# Changing an antibody Fv against UPF0235 protein AUJ12_03860

The target is UPF0235 protein AUJ12_03860 from unclassified Alphaproteobacteria.

Target (residues carry no prefix): MVAHDTPERQIIHIRLSPSASKNAIGEWVKNEQDQTVLKISVTTVPENGKANIALIKLLSKEWNIPKSSIVIEKGKTDRNKILSVPQNTVHIPE

Starting Fv (heavy chain H: and light chain L:, each numbered sequentially): VH: QVQLVQSGAEVKKPGSSVKVSCKASGYTLLGYHMHWVRQAPGQGLEWIGYINPSDGDTEYNQKFKDKATITADESTNTAYMELSSLRSEDTAVYYCARPTPQDGYWGQGTLVTVSS VL: DIQMTQSPSTLSASVGDRVTITCSASSSVRNLHWYQQKPGKAPKLLIYTASNLASGVPARFSGSGSGTEFTLTISSLQPDDFATYYCHQENGSKGTFGQGTKVEVK

Here is the predicted structure of the unmutated complex.
């Protein structure tokens, strides 16, 4: 077993607003399930995965990691998304 | 354990160039951006730029875009910064850093001295 | 590019003093960090994301602020705290540092 050689990943909850007036990193908020969610807006339309590409590009710059280090685990076609990133990449407020 | 180990001190003449290395261990360089920062004697910290090692994309502080060239070699897990057309005001300690909110890893620094 | 201005540039203090250092940004900052640096050493992370204490940092250090105005506080200065302190922003990967605040013996 090589548990020490496999880096842990951090889970991040996103609420994406496509077709917005600007690209923006919004606030952290609590959803109905008491999960802490980061609100993100992008100007791109939601079609053909374009909003997801814009989301990843924006977060790559914000979080100082390559785009390939950001994985959409759930919600590829949903505005409520679950991402994974390398451990200790993002501080999630309480 | 994450560690950034830089190449040793350099003494250079004006007009020459120098290439500083930063070898990462304890993680794969491709997973994070790598930043370079300098500190002239008695002065504060100045951000130089960063590289995305996965695609070679870089961004530079405007002050350094014609001075510094940042590269990475994934096969050796090593980042590099080359300084060209060295002048005496380029005398400084140069650091590589992997900044993350919680872990902030820095190399030990490389003194580059430019004198005739 | 976001400009970071620290105040004061130099601060004379005695052991036991409450020390306050401020950092002002030219525009809003989300990712503000504080570093301590002693001569001949690489900077050491103290506070990340404005108010979170880094691992192994004594509880007398605290950070506060948001937007364009940030504060580092040392509640009771200790001999080990005479050093230079830097604020650092990294909104969108482009990092910039304040010019530094040297805390020295009164």

All structures and binding outcomes here are computed predictions, not measurements.

1. The combination H:L30Y, L:R30G and L:S93L is a large predicted loss for binding. In the starting design, our first reference, L:Arg30 of CDR-L1 rests against Ile25 and forms a salt bridge with Glu62, while L:Ser93 of CDR-L3 hydrogen-bonds to Lys61 and Asn64. Glycine removes the charge and leucine the hydroxyl, which may explain why the variant finds no reliable placement.

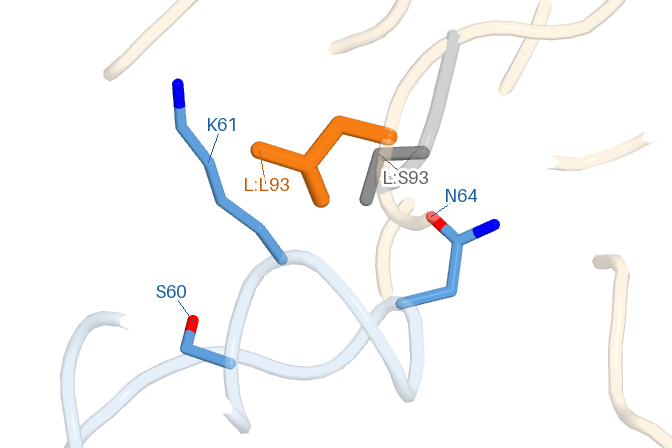
L:S93L laid onto the reference pose near Ser60, Lys61 and Asn64, with the old side chain gray, the new one orange and target residues blue. The close-ups each come from a single predicted structure, whose polar contacts are dashed; the text goes by what most predictions agree on, which may be fewer bonds.

2. The predicted effect of H:P101N, L:R30Y and L:G92R on binding is strongly negative. Again no dependable complex emerges. Tyrosine cannot replace the salt bridge to Glu62, and the CDR-H3 proline that lay against Thr89 gives way to a more flexible, polar residue.

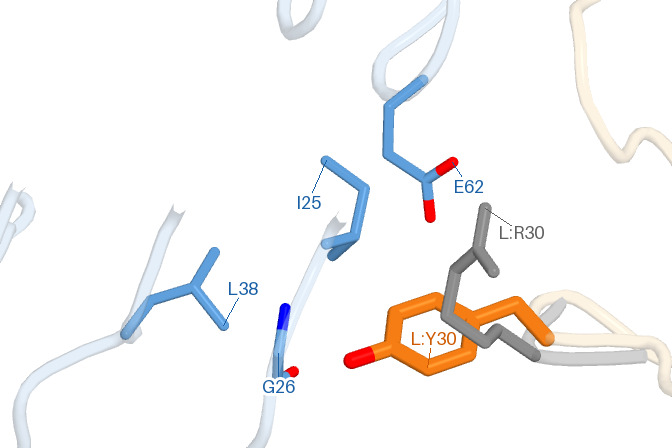
L:R30Y laid onto the reference pose near Ile25, Gly26, Leu38 and Glu62.

3. With H:L30F, L:R30L and L:N52L, predicted affinity falls sharply. Leucine can reproduce neither the salt bridge of L:Arg30 nor the hydrogen bond from L:Asn52 of CDR-L2 to His91, and the pose is uncertain. Loss of the arginine is common to these rounds, making it the leading suspect.

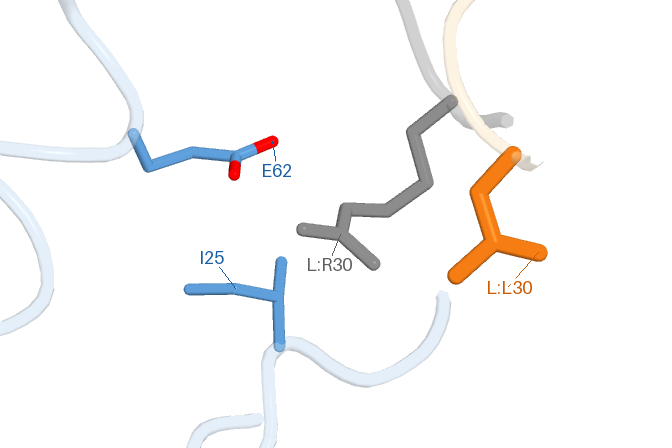
L:R30L laid onto the reference pose near Ile25 and Glu62.

4. Given H:G31D, L:N31Y and L:N52Y, the binder is predicted to bind better, and this variant becomes the reference. L:Tyr31 keeps the asparagine's hydrogen bond to Glu62 and also packs against that helical residue, plausibly because it offers both a hydroxyl and a broad ring. L:Tyr52 contacts His91 but gives up the hydrogen bond. H:Asp31 in CDR-H1 retains glycine's backbone bond to Ser69.

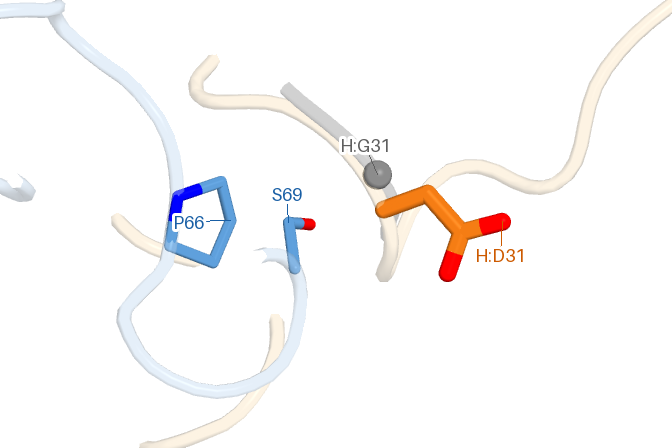
H:G31D beside Pro66 and Ser69.

5. The set H:H33Y, H:Q102G and L:K94T is a predicted loss for binding. H:Tyr33 covers the Asn64–Pro66 loop as histidine did and adds a hydrogen bond to Ser60. In CDR-H3, however, H:Gly102 loses the glutamine's packing on Asn88 and its bond to the Val90 backbone, a possible cause of the decline. L:94 makes no lasting contact as either residue.

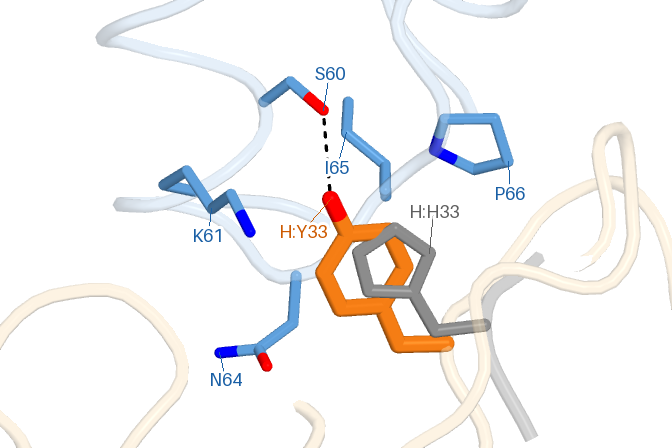
H:H33Y beside Ser60, Lys61, Asn64, Ile65 and Pro66.

6. The predicted effect of H:L30S, H:H33Y and L:E90L is strongly positive, and all are carried forward. H:Tyr33 again lies on Asn64–Pro66, this time with H:Gln102 intact, while H:30 stays peripheral. L:Leu90 in CDR-L3 packs against Asn64, which the glutamate only grazed, so removing a poorly partnered charge may help. H:Thr100 also gains contacts with Asn88 and Thr89. The tyrosine appears in both a loss and a gain, so it cannot take the credit alone.

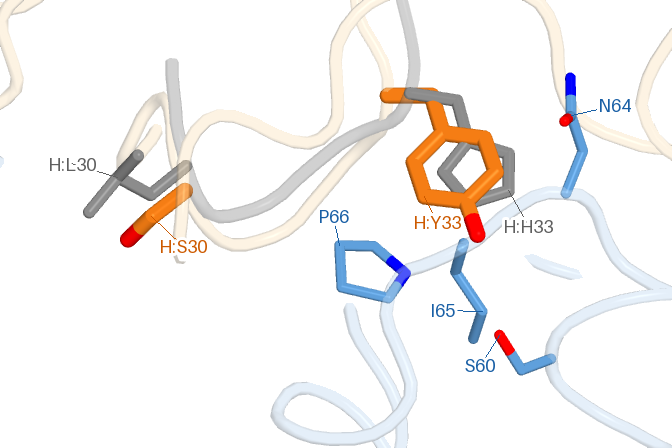
H:H33Y and H:L30S with Ser60, Asn64, Ile65 and Pro66.

7. With H:Y27F and H:P101H, predicted affinity falls. H:27 has no persistent target contact, but H:Pro101 nestles against Trp63, Thr89 and Val90. Histidine keeps the Trp63 contact and bonds to the backbones of Glu62 and Thr89, yet neighboring H:Gln102 loses its bonds to Thr89 and His91. A compact, rigid proline may hold the loop in better register.

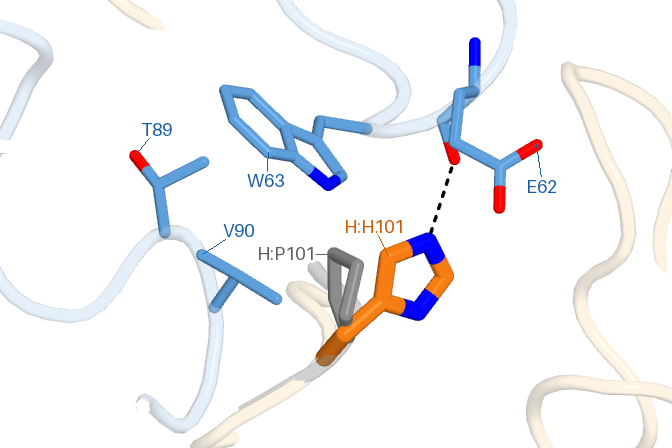
H:P101H among Glu62, Trp63, Thr89 and Val90.

8. Given H:Y33F, H:D103N and L:Y52N, the binder is expected to bind worse. Phenylalanine preserves the packing on Asn64–Pro66, and L:Asn52 regains its hydrogen bond to His91. H:Asn103 sits more loosely against Asn88 than the aspartate did, but these modest differences do not clearly explain the loss.

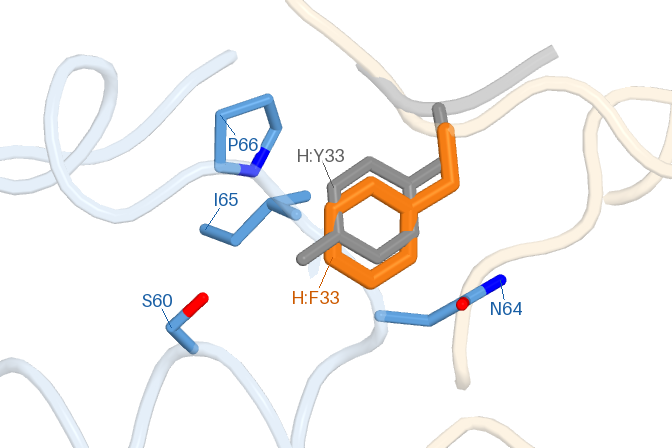
H:Y33F beside Ser60, Asn64, Ile65 and Pro66.

9. The combination H:T28V, H:Y32F and L:G92Y is predicted to be binding-neutral, so the reference stands. H:Phe32 loses tyrosine's hydrogen bond to the Gln87 backbone but packs against Ile65 as well as Pro86, suggesting that the ring matters more than the hydroxyl. Neither of the other new side chains engages the target steadily.

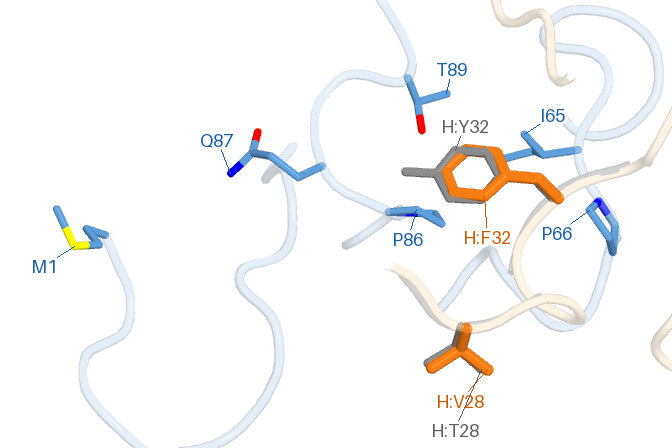
H:Y32F and H:T28V with Met1, Ile65, Pro66, Pro86, Gln87 and Thr89.

10. The predicted effect of H:N52S and H:P99F is positive, giving a new reference. Serine in CDR-H2 draws back from Pro66, and H:Phe99 in CDR-H3 only brushes Trp63 and Asn64. The gain may be indirect, since backbone hydrogen bonds form from H:Tyr33 and L:Gly92 to Asn64 and from L:Ser93 to Lys61, as though the binder seats more closely.

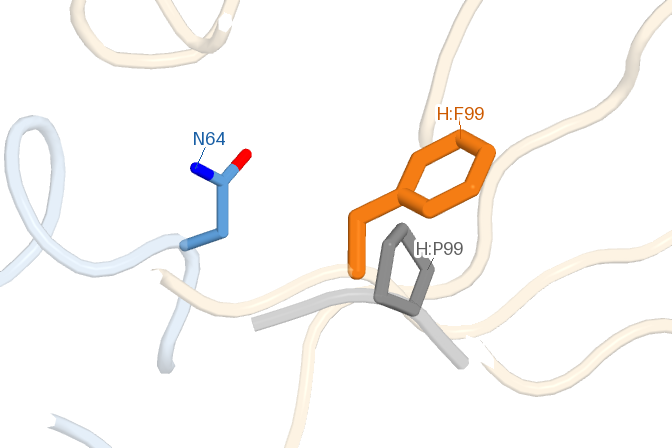
H:P99F beside Asn64.

11. With H:Y32L, H:S54I and L:R30M, predicted affinity falls steeply. The pose shifts, with H:Leu32 lying on Asn64–Pro66 and no longer reaching Pro86 or Gln87. H:Ile54 in CDR-H2 trades serine's hydrogen bond to Ser68 for packing on Lys57 and Lys67, and L:Met30 loses the Glu62 salt bridge. Nonpolar contacts appear to be poor substitutes for these anchors.

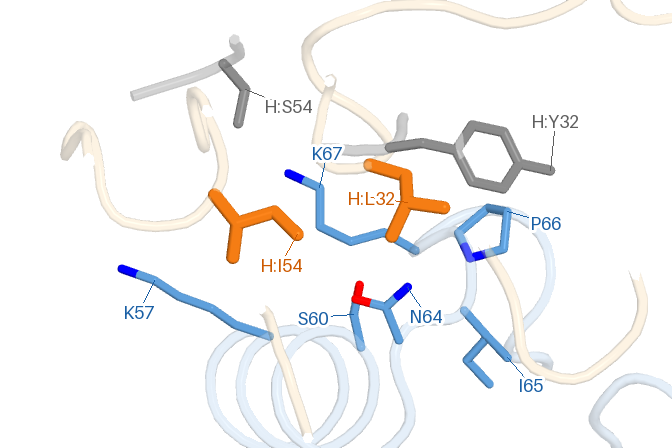
H:Y32L and H:S54I, with the old binder laid onto the new pose, near Lys57, Ser60 and Asn64–Lys67.

12. Given H:Y32D, H:F99S and H:P101T, the binder is predicted to bind much worse. Aspartate abandons the nonpolar Ile65–Pro86 patch, and H:Thr101 leaves Trp63 and Val90 for Asn64, to which H:Ser99 also bonds. The pose shifts as in round 11, with H:Asp31 moving from Ser69 to Lys67. Both variants lack a ring at H:32, which suggests that it helps fix the binder's position.

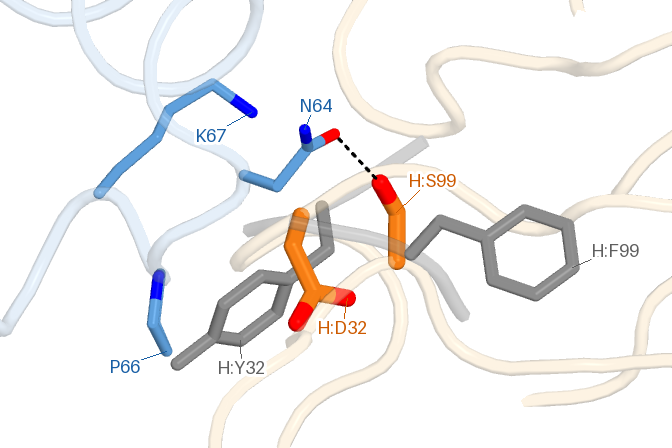
H:Y32D and H:F99S, with the old binder laid onto the new pose, near Asn64, Pro66 and Lys67.

13. The set H:Y33E, H:P101Q and H:D103N is a large predicted loss for binding. H:Glu33 gives up Ser60, Pro66 and the backbone bond to Asn64, and H:His35 also loses its bond to Asn64. H:Gln101 leaves Trp63, and H:Asn103 loosens from Asn88. A new salt bridge from H:Asp57 to Lys67 apparently cannot compensate for replacing well-packed rings with flexible, polar chains.

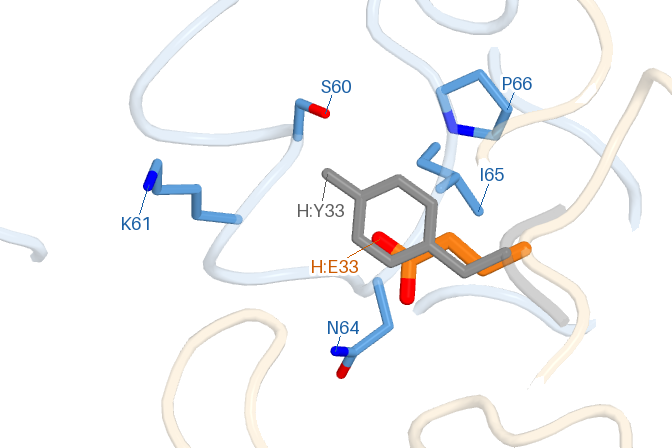
H:Y33E beside Ser60, Lys61, Asn64, Ile65 and Pro66.

14. The predicted effect of H:S30N, H:S54N and H:Q102E is neutral, and none is kept. H:Asn30 remains at the edge, H:Asn54 preserves the hydrogen bond to Ser68, and H:Glu102 matches glutamine's packing on Asn88 and Val90 and its backbone bond to Thr89. Similar size and polarity seem sufficient here.

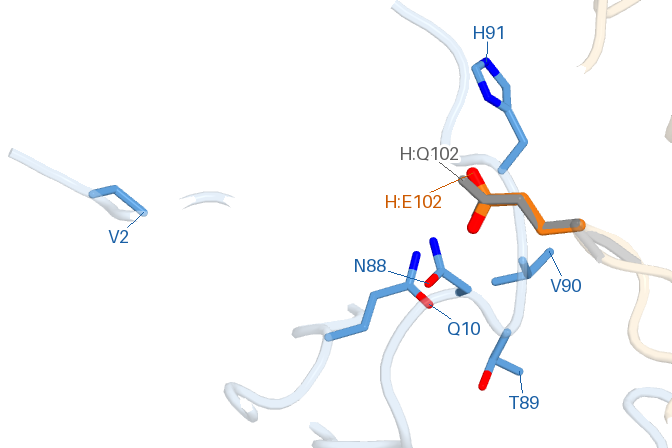
H:Q102E with Val2, Gln10 and Asn88–His91.

15. With H:D103E, L:Y52T and L:L90I, predicted affinity falls. The short threonine no longer reaches His91, and the glutamate only skims Asn88. L:Ile90 gains a backbone bond to Asn64, but H:Thr100 loses its bonds to Asn88 and Thr89. A weaker hold on the Gln87–His91 loop is a plausible cause.

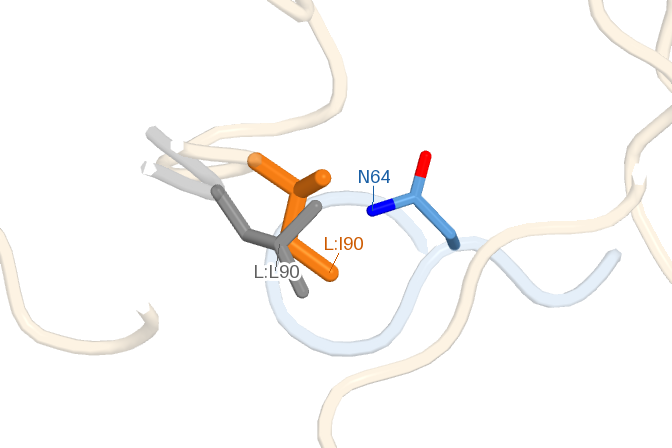
L:L90I beside Asn64.

16. Given H:T100E, L:R30K and L:Y52T, the binder is expected to bind far worse. No convincing pose is found. L:Y52T accompanied a milder loss in round 15, so suspicion falls on the other changes. Glutamate may fit badly where H:Thr100 bonded to the Asn88 and Thr89 backbone. Lysine keeps the charge at L:30 but lacks arginine's flat guanidinium group for pairing with Glu62.

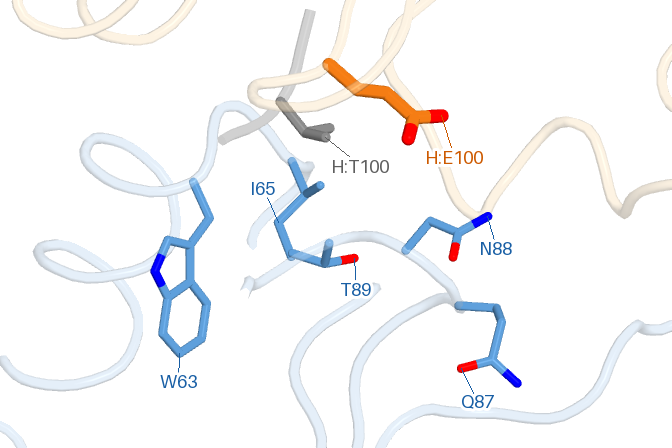
H:T100E with Trp63, Ile65, Gln87, Asn88 and Thr89.

17. The combination H:F99L, H:D103E and L:Y52Q is predicted to be binding-neutral and is not retained. Leucine brushes Trp63 and Asn64 as phenylalanine did, and H:Glu103 this time stays against Asn88. Unlike threonine, L:Gln52 reaches His91, so reach may matter more than aromaticity there.

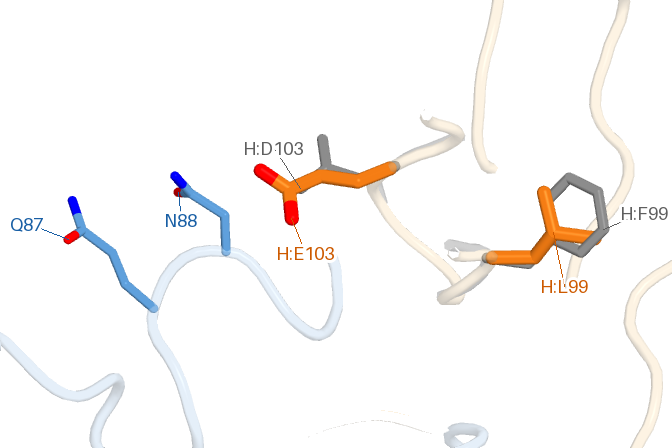
H:D103E and H:F99L with Gln87 and Asn88.

18. The predicted effect of H:P101I, L:Y31A and L:G92N is strongly negative. Isoleucine keeps proline's contacts with Trp63 and Val90, although H:Thr100 slips from Thr89. L:Ala31 forfeits the tyrosine's packing and hydrogen bonds with Glu62 and Trp63, and L:Asn92 loses glycine's backbone bond to Asn64. These light-chain losses offer the most direct explanation.

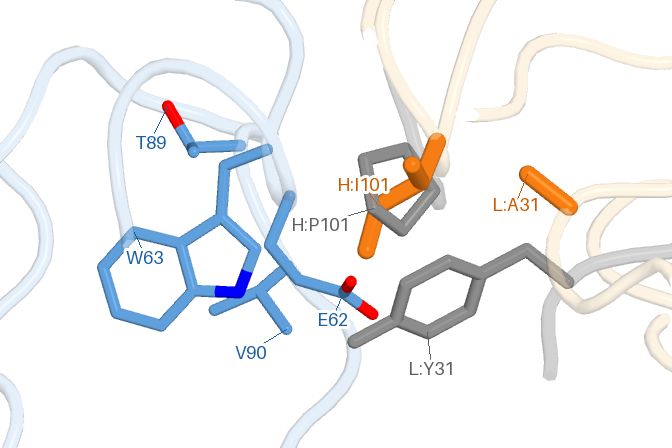
H:P101I and L:Y31A with Glu62, Trp63, Thr89 and Val90.

The best design is the reference from round 10, which has a confidently modelled interface and is predicted to bind far better than the start. It carries H:L30S, H:G31D, H:H33Y, H:N52S, H:P99F, L:N31Y, L:N52Y and L:E90L.

Final sequence: VH: QVQLVQSGAEVKKPGSSVKVSCKASGYTLSDYYMHWVRQAPGQGLEWIGYISPSDGDTEYNQKFKDKATITADESTNTAYMELSSLRSEDTAVYYCARFTPQDGYWGQGTLVTVSS VL: DIQMTQSPSTLSASVGDRVTITCSASSSVRYLHWYQQKPGKAPKLLIYTASYLASGVPARFSGSGSGTEFTLTISSLQPDDFATYYCHQLNGSKGTFGQGTKVEVK

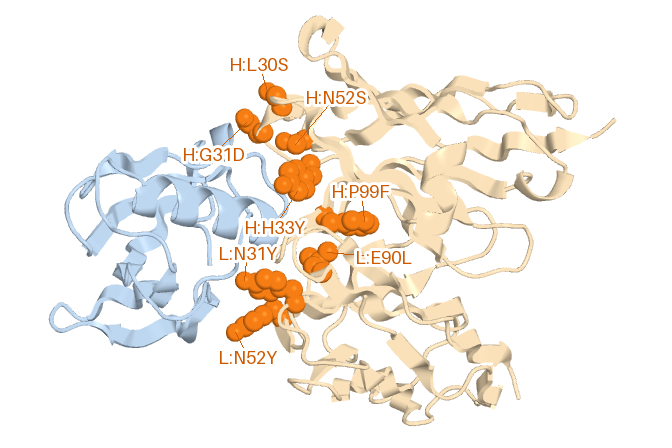
The final complex, with the target pale blue, the binder pale orange and side chains that differ from the start as orange spheres.

Because every round combines changes, the preferences of single positions are inferences. At the target's Ser60–Trp63 helix, the predictions favor arginine at L:30 for Glu62 and tyrosine at L:31 for Glu62 and Trp63. Along Asn64–Pro66 they favor tyrosine at H:33, with H:His35 and the backbone of L:Gly92 bonding to Asn64, and leucine at nearby L:90. An aromatic ring at H:32 spans Ile65 and Pro86, and a small polar residue at H:54 suits Ser68.

For the Gln87–His91 loop, the predictions favor threonine at H:100, proline at H:101, glutamine or glutamate at H:102, an acidic residue at H:103 and a side chain at L:52 long enough to meet His91. They disfavor replacing L:Arg30 or H:Pro101, stripping the rings from H:32, H:33 or L:31, and introducing acids at H:32, H:33 or H:100.